Engineer: The target is the T9SS type B sorting domain-containing protein from Aureivirga marina, possibly just one domain of it: GGGCENPVLAFGVIDFPKYFTPNNDGIHDVWKIQGLESGDYESIEIYIFDRYGKVITKLDPQTGWNGLSLRGNPLPSTDYWFTLDIVKKVGRLDDGSAVNRRFTRKGHFSLIRR

The starting design is an 83-residue minibinder: NEEEEEIYFRRQAYLAYLRSEISLEERKRAYRRVIRYFAKKGRKEAAIRMSEDIKDAARIILEDKSKEILKFIDEYLKKVLNQ

Here is the predicted structure of the unmutated complex.
């Protein structure tokens, strides 16, 4: 049957780029989770980690990550990890309280300089 | 191996701090478990590294609310290392 949606479709299509090239040429200069702007989410939390498990930054889903430390220093060309935690309201109970669905994802991507 | 173990515990500590709605006392308990684990294994240098990394994460995640946990971490680490 083609009429049923699975939990992934309830959140829309979310895409996690595998790499980015922060060299200021206007192409793939930030790492940004795609598809979050089209959703009606109650909350979105994103964190970036290095290969040693240290948190680098809390990511703004609208602007993405430019590959800099919080102090503005370029971080090296290597792999990084992310966590995504989103909550979407999907309905209401008879007493008016919200029914929420949580989606969590972990993954990794590469920062490539040239 | 020891590097992979530190990565694991670092991620577990950071995930606990990503839960912004936990109490200060819950954060203290989480930190104590991690540090005692390494101290019990005689890995004082790892306990120090983990403490520095957890403080950095607390500053990022808790921002202005980090002051009390930072103070606790410094005091607790000193206590553990002097035992």
């Amino acid at each position: 049957g083609g009429g049923c949606e699975n939990p992934v479709l309830a959140f829309g299509v979310i895409d996690f780029p595998k790499y980015f090239t922060p060299n200021n040429d206007g192409i793939h200069d930030v790492w940004k989770i795609q598809g979050l702007e089209s959703g009606d989410y109650e909350s979105i939390e994103i964190y970036i980690f290095d290969r040693y498990g240290k948190v680098i930054t809390k990511l703004d889903p609208q602007t993405g990550w430019n590959g800099l430390s919080l102090r503005g220093n370029p971080l090296p060309s290597t792999d990084y990890w992310f966590t995504l935690d989103i909550v979407k309201k999907v309905g209401r109970l008879d007493d008016g309280s919200a029914v929420n669905r949580r989606f969590t994802r972990k993954g990794h991507f590469s920062l490539i300089r040239r | 191996n020891e590097e992979e173990e530190e990565i694991y515990f670092r991620r577990q500590a950071y995930l606990a701090y990503l839960r912004s709605e936990i109490s200060l006392e819950e954060r203290k308990r989480a930190y104590r478990r991690v540090i005692r684990y390494f101290a019990k294994k005689g890995r004082k240098e790892a306990a120090i590294r983990m403490s520095e990394d957890i403080k950095d994460a607390a500053r990022i995640i808790l921002e202005d609310k980090s002051k009390e946990i930072l103070k606790f971490i410094d005091e607790y680490l000193k206590k553990v290392l002097n035992q």

What is the site like?

Analyst: The target's strands present Y47, F49 and the acidic E45 and D85, while its loops supply Y52, G53, K54, V55, L70 and R71. On the binder's first helix, I7 and R10 meet target Y52, and Y14 and L18 cover F49 and Y47 respectively. On its third helix, D53 pairs with target K54, I60 rests against V55, T57 and L70, and I61 touches Y47. Every structure and binding effect described here is computed, not measured.

Engineer: What does the first trial, S20R/D53E/I60S, do?

Analyst: It comes out behind in the prediction, with no reliable placement on the target. Binder S20 only grazes target E45, but D53 holds a salt bridge and I60 fills a hydrophobic patch. Lengthening the acid or shrinking the isoleucine to a polar serine could each hurt.

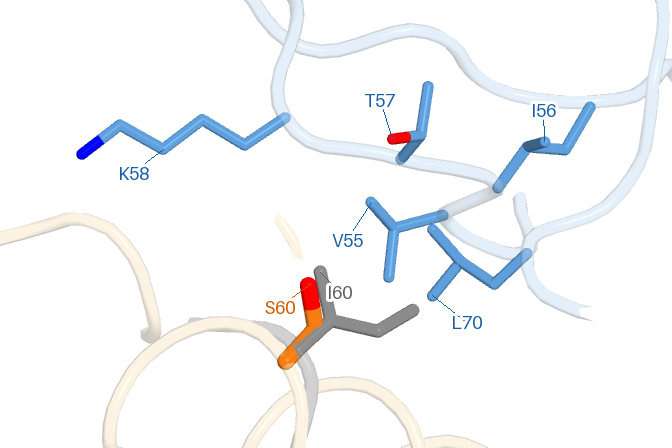
I60S laid onto the earlier pose near target V55, T57 and L70, with the old side chain gray, the new one orange and target residues blue. Here and below, any dashes link polar atoms that lie close in one sampled model; the text follows the consensus of the predictions, so the two can differ.

Engineer: And R10E alone, in the first helix?

Analyst: The swap is computed to be unfavorable, and the pose becomes uncertain. Binder R10 hydrogen-bonds to the backbone of target Y52 and lies along G53 and K54. Glutamate is shorter and cannot donate that bond, which probably costs the binder its hold on this loop.

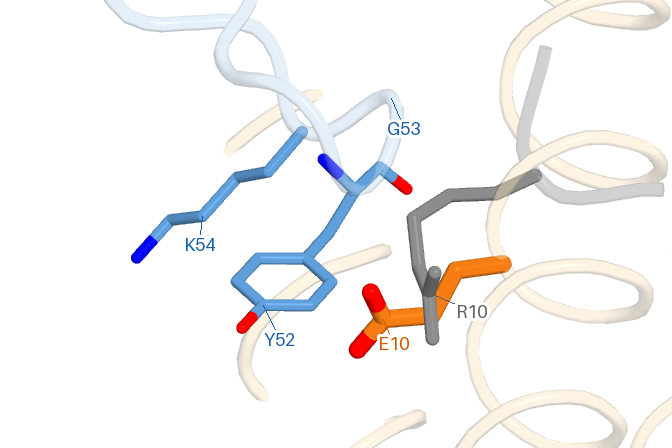
R10E beside target Y52, G53 and K54.

Engineer: What about L15I, further along that helix?

Analyst: Predicted affinity is about unchanged. Binder residue 15 stays peripheral, brushing target F49 and G53 instead of T83 and K106. The pose shifts, and binder Y8, R11 and Q12 take over contacts with target Y52 and G53 from I7 and R10, apparently an even trade. The starting design stays the current lead.

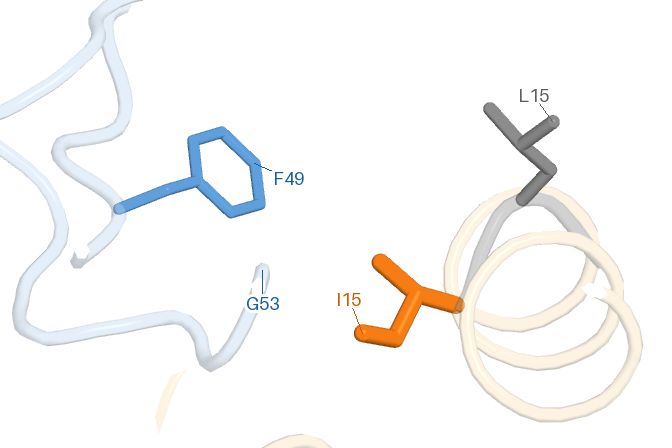
L15I near target F49 and G53, with the old binder laid onto the new pose.

Engineer: How does R11P/D56L/I61V fare?

Analyst: It is less likely to bind, by the model, which cannot place it with confidence. Binder R11 and D56 hardly reach the target, while I61 touches its Y47. Proline may disrupt the first helix, and valine has less reach than isoleucine, but the swaps are not separated.

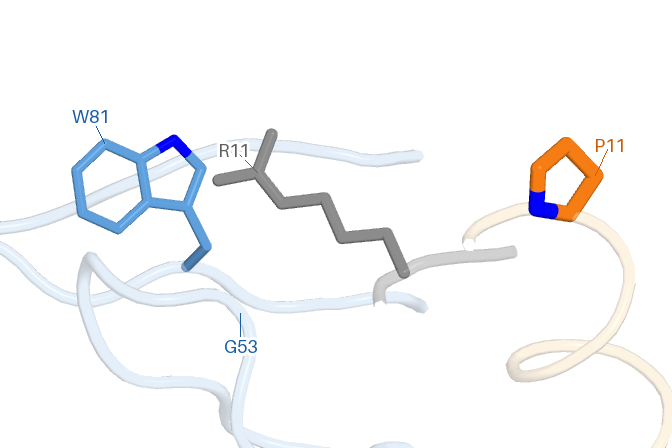
R11P laid onto the earlier pose near target G53 and W81.

Engineer: And L18K, in the first helix?

Analyst: Predicted affinity rises sharply, making this the current lead. Leucine only rests against target Y47; lysine keeps that contact and adds salt bridges to E45 and D85. Its hydrocarbon stem and charged tip seem well suited to an aromatic ring bordered by acids. The pose also shifts: binder D56 pairs with target R71, E3 reaches Y52, and Y14 exchanges G53 and K54 for Y47.

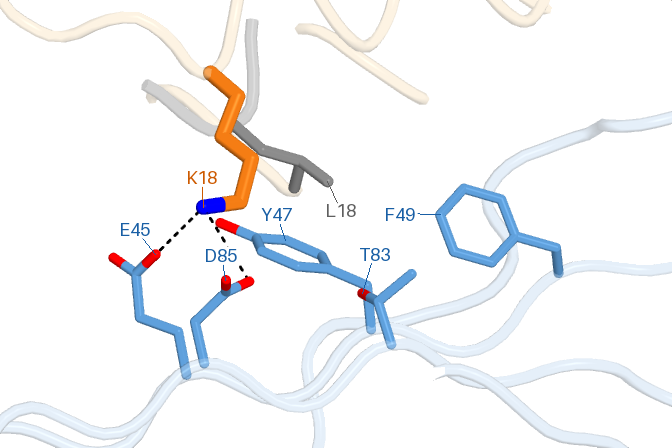
L18K among target E45, Y47, F49, T83 and D85.

Engineer: What happens with I7V/R11A/R59T on that background?

Analyst: It falls far behind in the prediction and has no dependable pose. Binder R11 and R59 sit near the like charges of target K106 and R71, so removing them might seem helpful. Any such relief is evidently outweighed, perhaps by a poorer fit of binder residue 7 against target Y52, or because valine and threonine favor helices less.

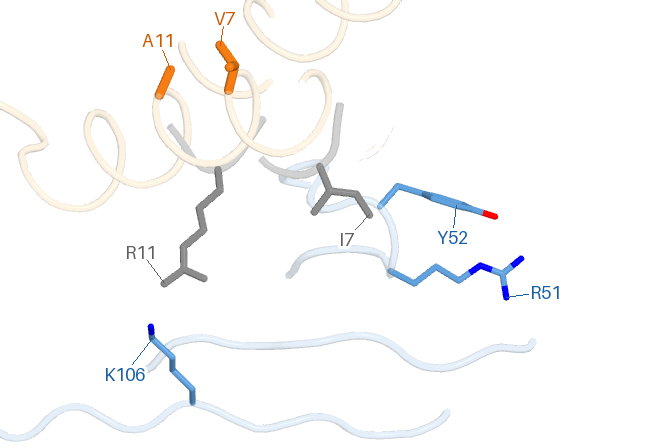
I7V/R11A laid onto the earlier pose near target R51, Y52 and K106.

Engineer: And R11M/D56E/A57V?

Analyst: This is computed to be strongly unfavorable, again without a settled pose. In the current lead, binder D56 bridges target K54 and R71, and A57 sits against V55. Glutamate moves the charge outward and valine adds bulk, so either could spoil a close fit. The effect of losing binder R11 cannot be separated from theirs.

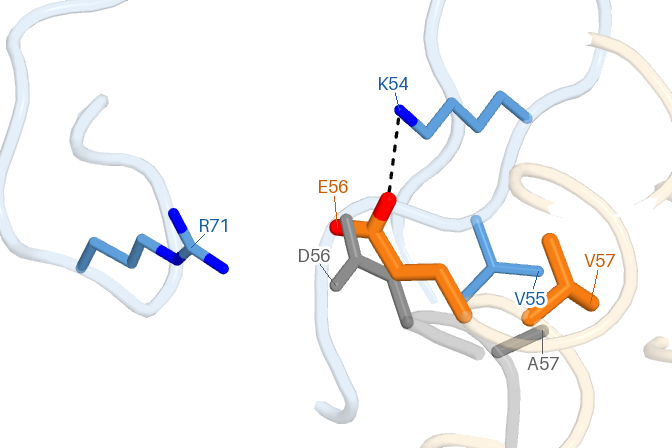
D56E/A57V beside target K54, V55 and R71.

Engineer: How about R19N/Y31A/N82G, in a loop and the second and fourth helices?

Analyst: It comes out ahead in the prediction and becomes the current lead. None of these binder positions touches the target consistently, before or after, so the contacts do not explain the gain.

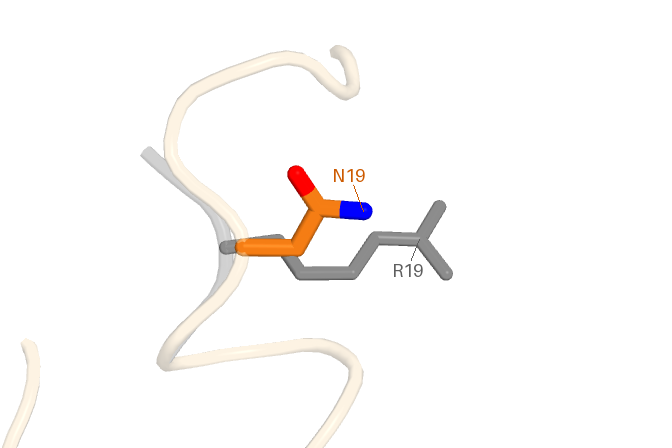
R19N, with no target residue close enough to draw.

Engineer: What does I7P/K18A/I61Q give?

Analyst: Predicted affinity falls steeply, and no trustworthy pose remains. Alanine cannot make binder K18's salt bridges to target E45 and D85. Proline replaces the isoleucine against target Y52, and polar glutamine replaces the one against Y47. Each is a plausible cause.

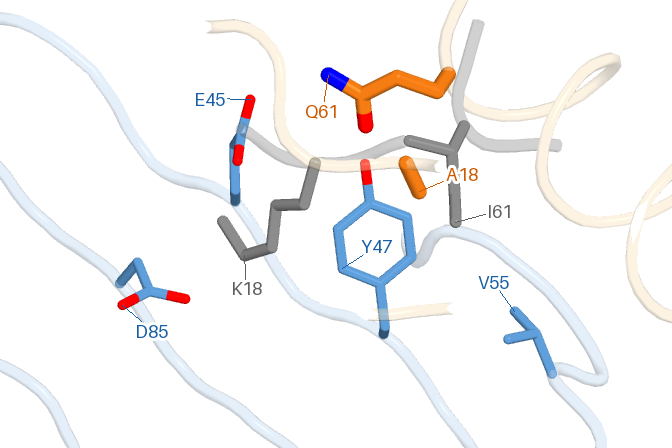
K18A/I61Q laid onto the earlier pose near target E45, Y47, V55 and D85.

Engineer: And D56G/R59K/I60V, all in the third helix?

Analyst: The modelled interface deteriorates badly. Glycine at binder position 56 gives up the salt bridges to target K54 and R71, and K59 makes no lasting contact. Binder V60 still meets target Y47, V55, T57 and K58, but no longer reaches I56 or L70. Lost charge pairing and thinner packing may both contribute.

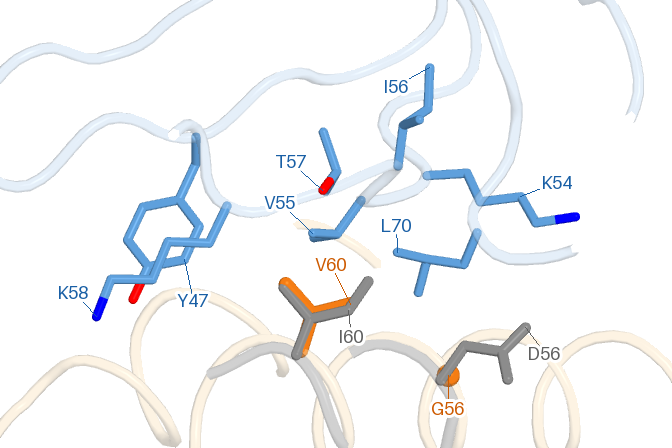
I60V/D56G near target Y47, K54, V55, I56, T57, K58 and L70.

Engineer: What about A57I by itself?

Analyst: It is much less likely to bind, by the model. Isoleucine touches target V55 just as alanine does. Elsewhere, binder R59 gains target L70, but Y14 loses Y47 and K18 loses its bridge to D85. I infer that the extra bulk nudges the first helix out of position.

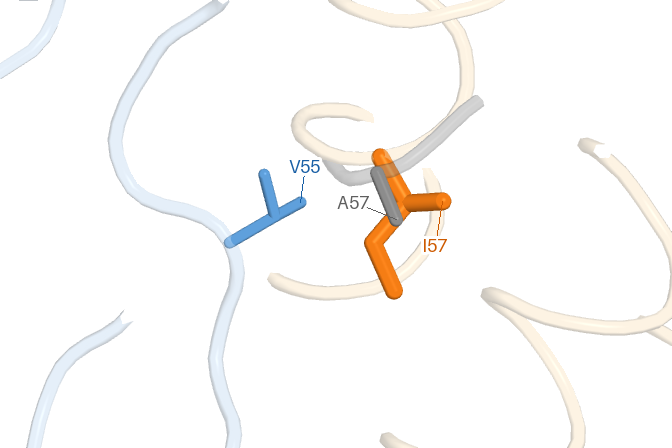
A57I against target V55.

Engineer: How does Y14F/I54L/Y76V compare?

Analyst: It comes out level in the prediction, so the current lead stands. Binder F14 keeps the ring contacts with target Y47, F49 and V55 but drops tyrosine's hydrogen bond to T83, suggesting that the hydroxyl is dispensable. Binder A57 also loses target V55, while positions 54 and 76 stay off the interface.

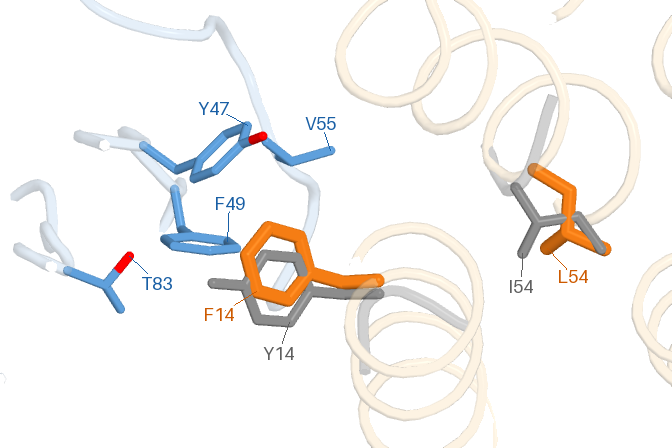
Y14F/I54L with target Y47, F49, V55 and T83.

Engineer: And I7E/Y14F/R59K?

Analyst: Predicted affinity hardly moves, and the swaps are not kept. Binder E7 still lies against target Y52, so isoleucine does not seem essential there, and K59 remains a like charge near R71. Binder F14 behaves as before, A57 again loses target V55, and D56 gains L70.

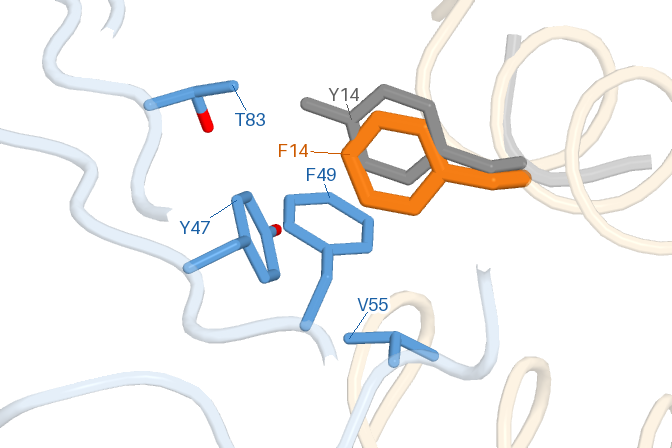
Y14F with target Y47, F49, V55 and T83.

Engineer: What does D53G do alone, in the third helix?

Analyst: It is computed to be highly unfavorable. Binder D53 lies against target K54 and forms a salt bridge with it, and glycine does neither. That pairing appears important, although glycine may also loosen the helix.

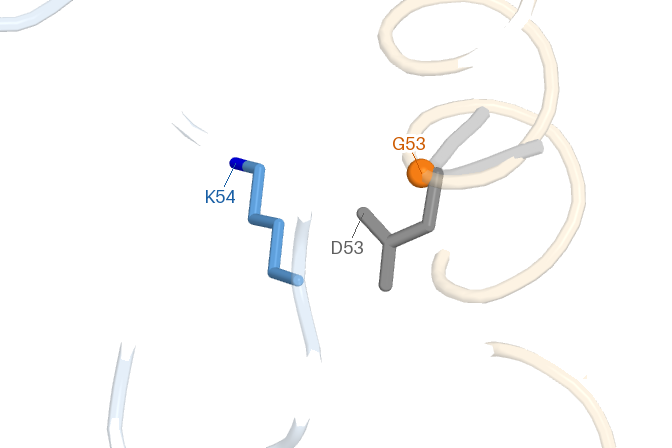
Binder swap D53G beside target K54.

Engineer: And E3N/Y14F/A16V, all in the first helix?

Analyst: The modelled interface improves, and this becomes the current lead. Binder N3 gives up E3's contact with target Y52, V16 has no steady partner, and F14 keeps its ring contacts without the bond to T83. Binder R59 gains target L70 as A57 loses V55. Y14F also appears in level trials, so it cannot simply take the credit, and the contacts offer no clear cause.

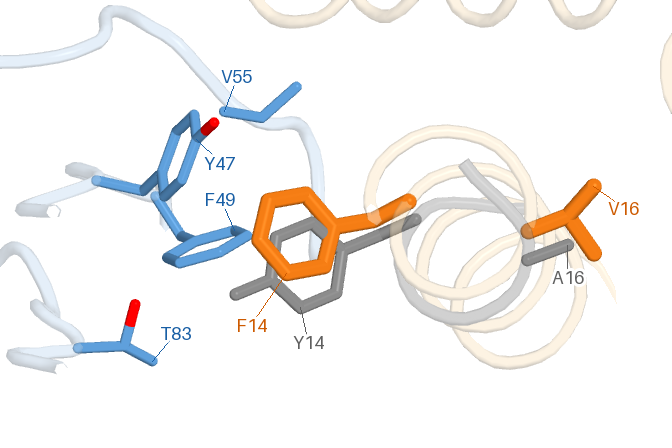
Y14F/A16V with target Y47, F49, V55 and T83.

Engineer: What follows from F14H/D56Y/R59H?

Analyst: Predicted affinity falls a long way, and the binder has no convincing placement. Histidine at binder position 14 brings a more polar ring to target Y47, F49 and V55. Tyrosine at 56 removes the charge that pairs with target K54 and R71, and histidine at 59 replaces an arginine touching L70. The blame cannot be divided.

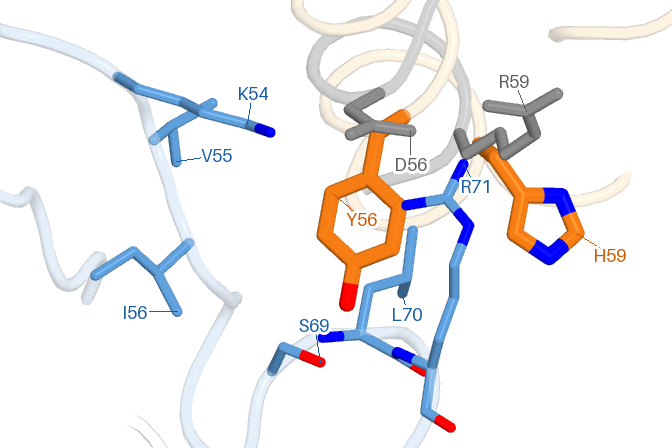
D56Y/R59H laid onto the earlier pose near target K54, V55, L70 and R71.

Engineer: And A30L, in the second helix?

Analyst: It is about as likely to bind, by the model, and is not carried forward. Neither side chain engages the target. Binder K18's bridge to target D85 drops out, which suggests that losing this bridge alone need not be costly.

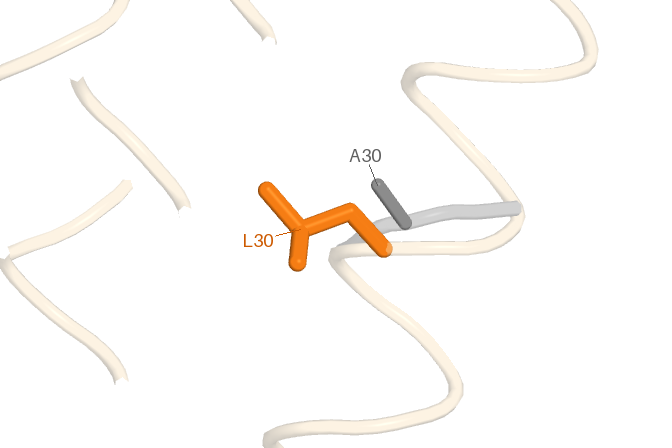
A30L, with no target residue close enough to draw.

Engineer: How does D56N/R59Q/I60L do?

Analyst: It comes out far behind in the prediction. Binder N56 hydrogen-bonds to the backbone of target V55 but forfeits the salt bridges to K54 and R71, and Q59 loses L70. Binder L60 retains target V55, T57 and L70 while losing Y47, I56 and K58. Even swaps of similar size can apparently fail to reproduce the needed charge and shape.

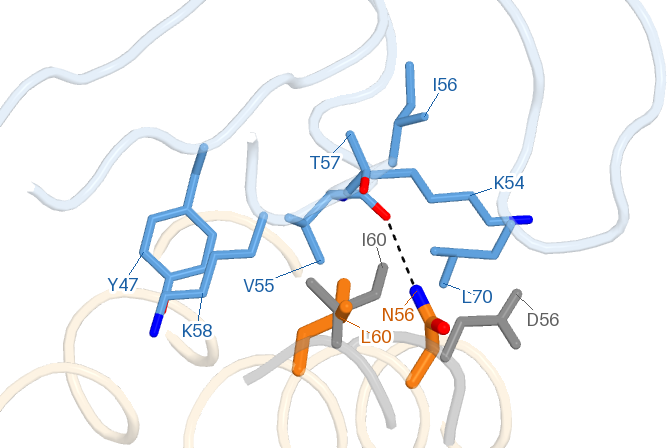
I60L/D56N near target Y47, K54, V55, I56, T57, K58 and L70.

Engineer: Which design is best overall?

Analyst: The one carrying L18K, R19N/Y31A/N82G and E3N/Y14F/A16V. It is far ahead of the start in the prediction, with a confidently modelled interface: NENEEEIYFRRQAFLVYKNSEISLEERKRAARRVIRYFAKKGRKEAAIRMSEDIKDAARIILEDKSKEILKFIDEYLKKVLGQ

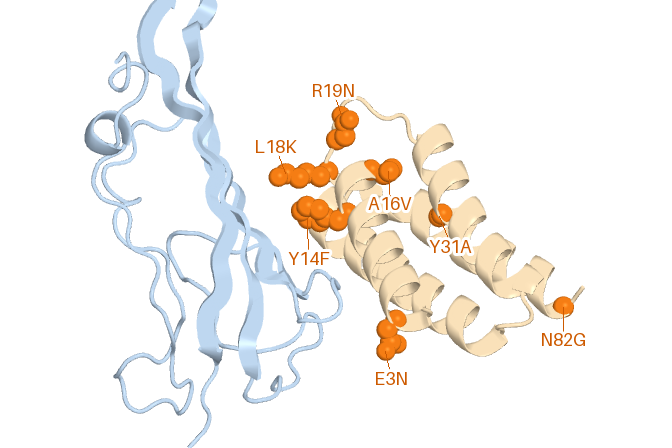
The final complex, with the target pale blue, the binder pale orange and side chains that differ from the start as orange spheres.

Engineer: So what does this target want from a binder?

Analyst: The predictions favor a hydrophobic center bordered by complementary charges. On the binder's first helix, they favor lysine at 18, lying along target Y47 toward E45 and D85; phenylalanine or tyrosine at 14, over Y47, F49 and V55; and arginine at 10, bonding to the backbone of Y52. On its third helix, they favor aspartate at 53 for target K54, and a small alanine at 57. Aspartate at 56, between target K54 and R71, and isoleucines at 60 and 61 also look worth keeping, though they change only alongside other swaps. Binder E63 adds a salt bridge to target K58 in the final model.

The predictions argue against reversing the charge at binder position 10, removing the acid at 53 or adding bulk at 57. With less certainty, they also disfavor proline in the first helix and shorter or more polar replacements for the central hydrophobic side chains.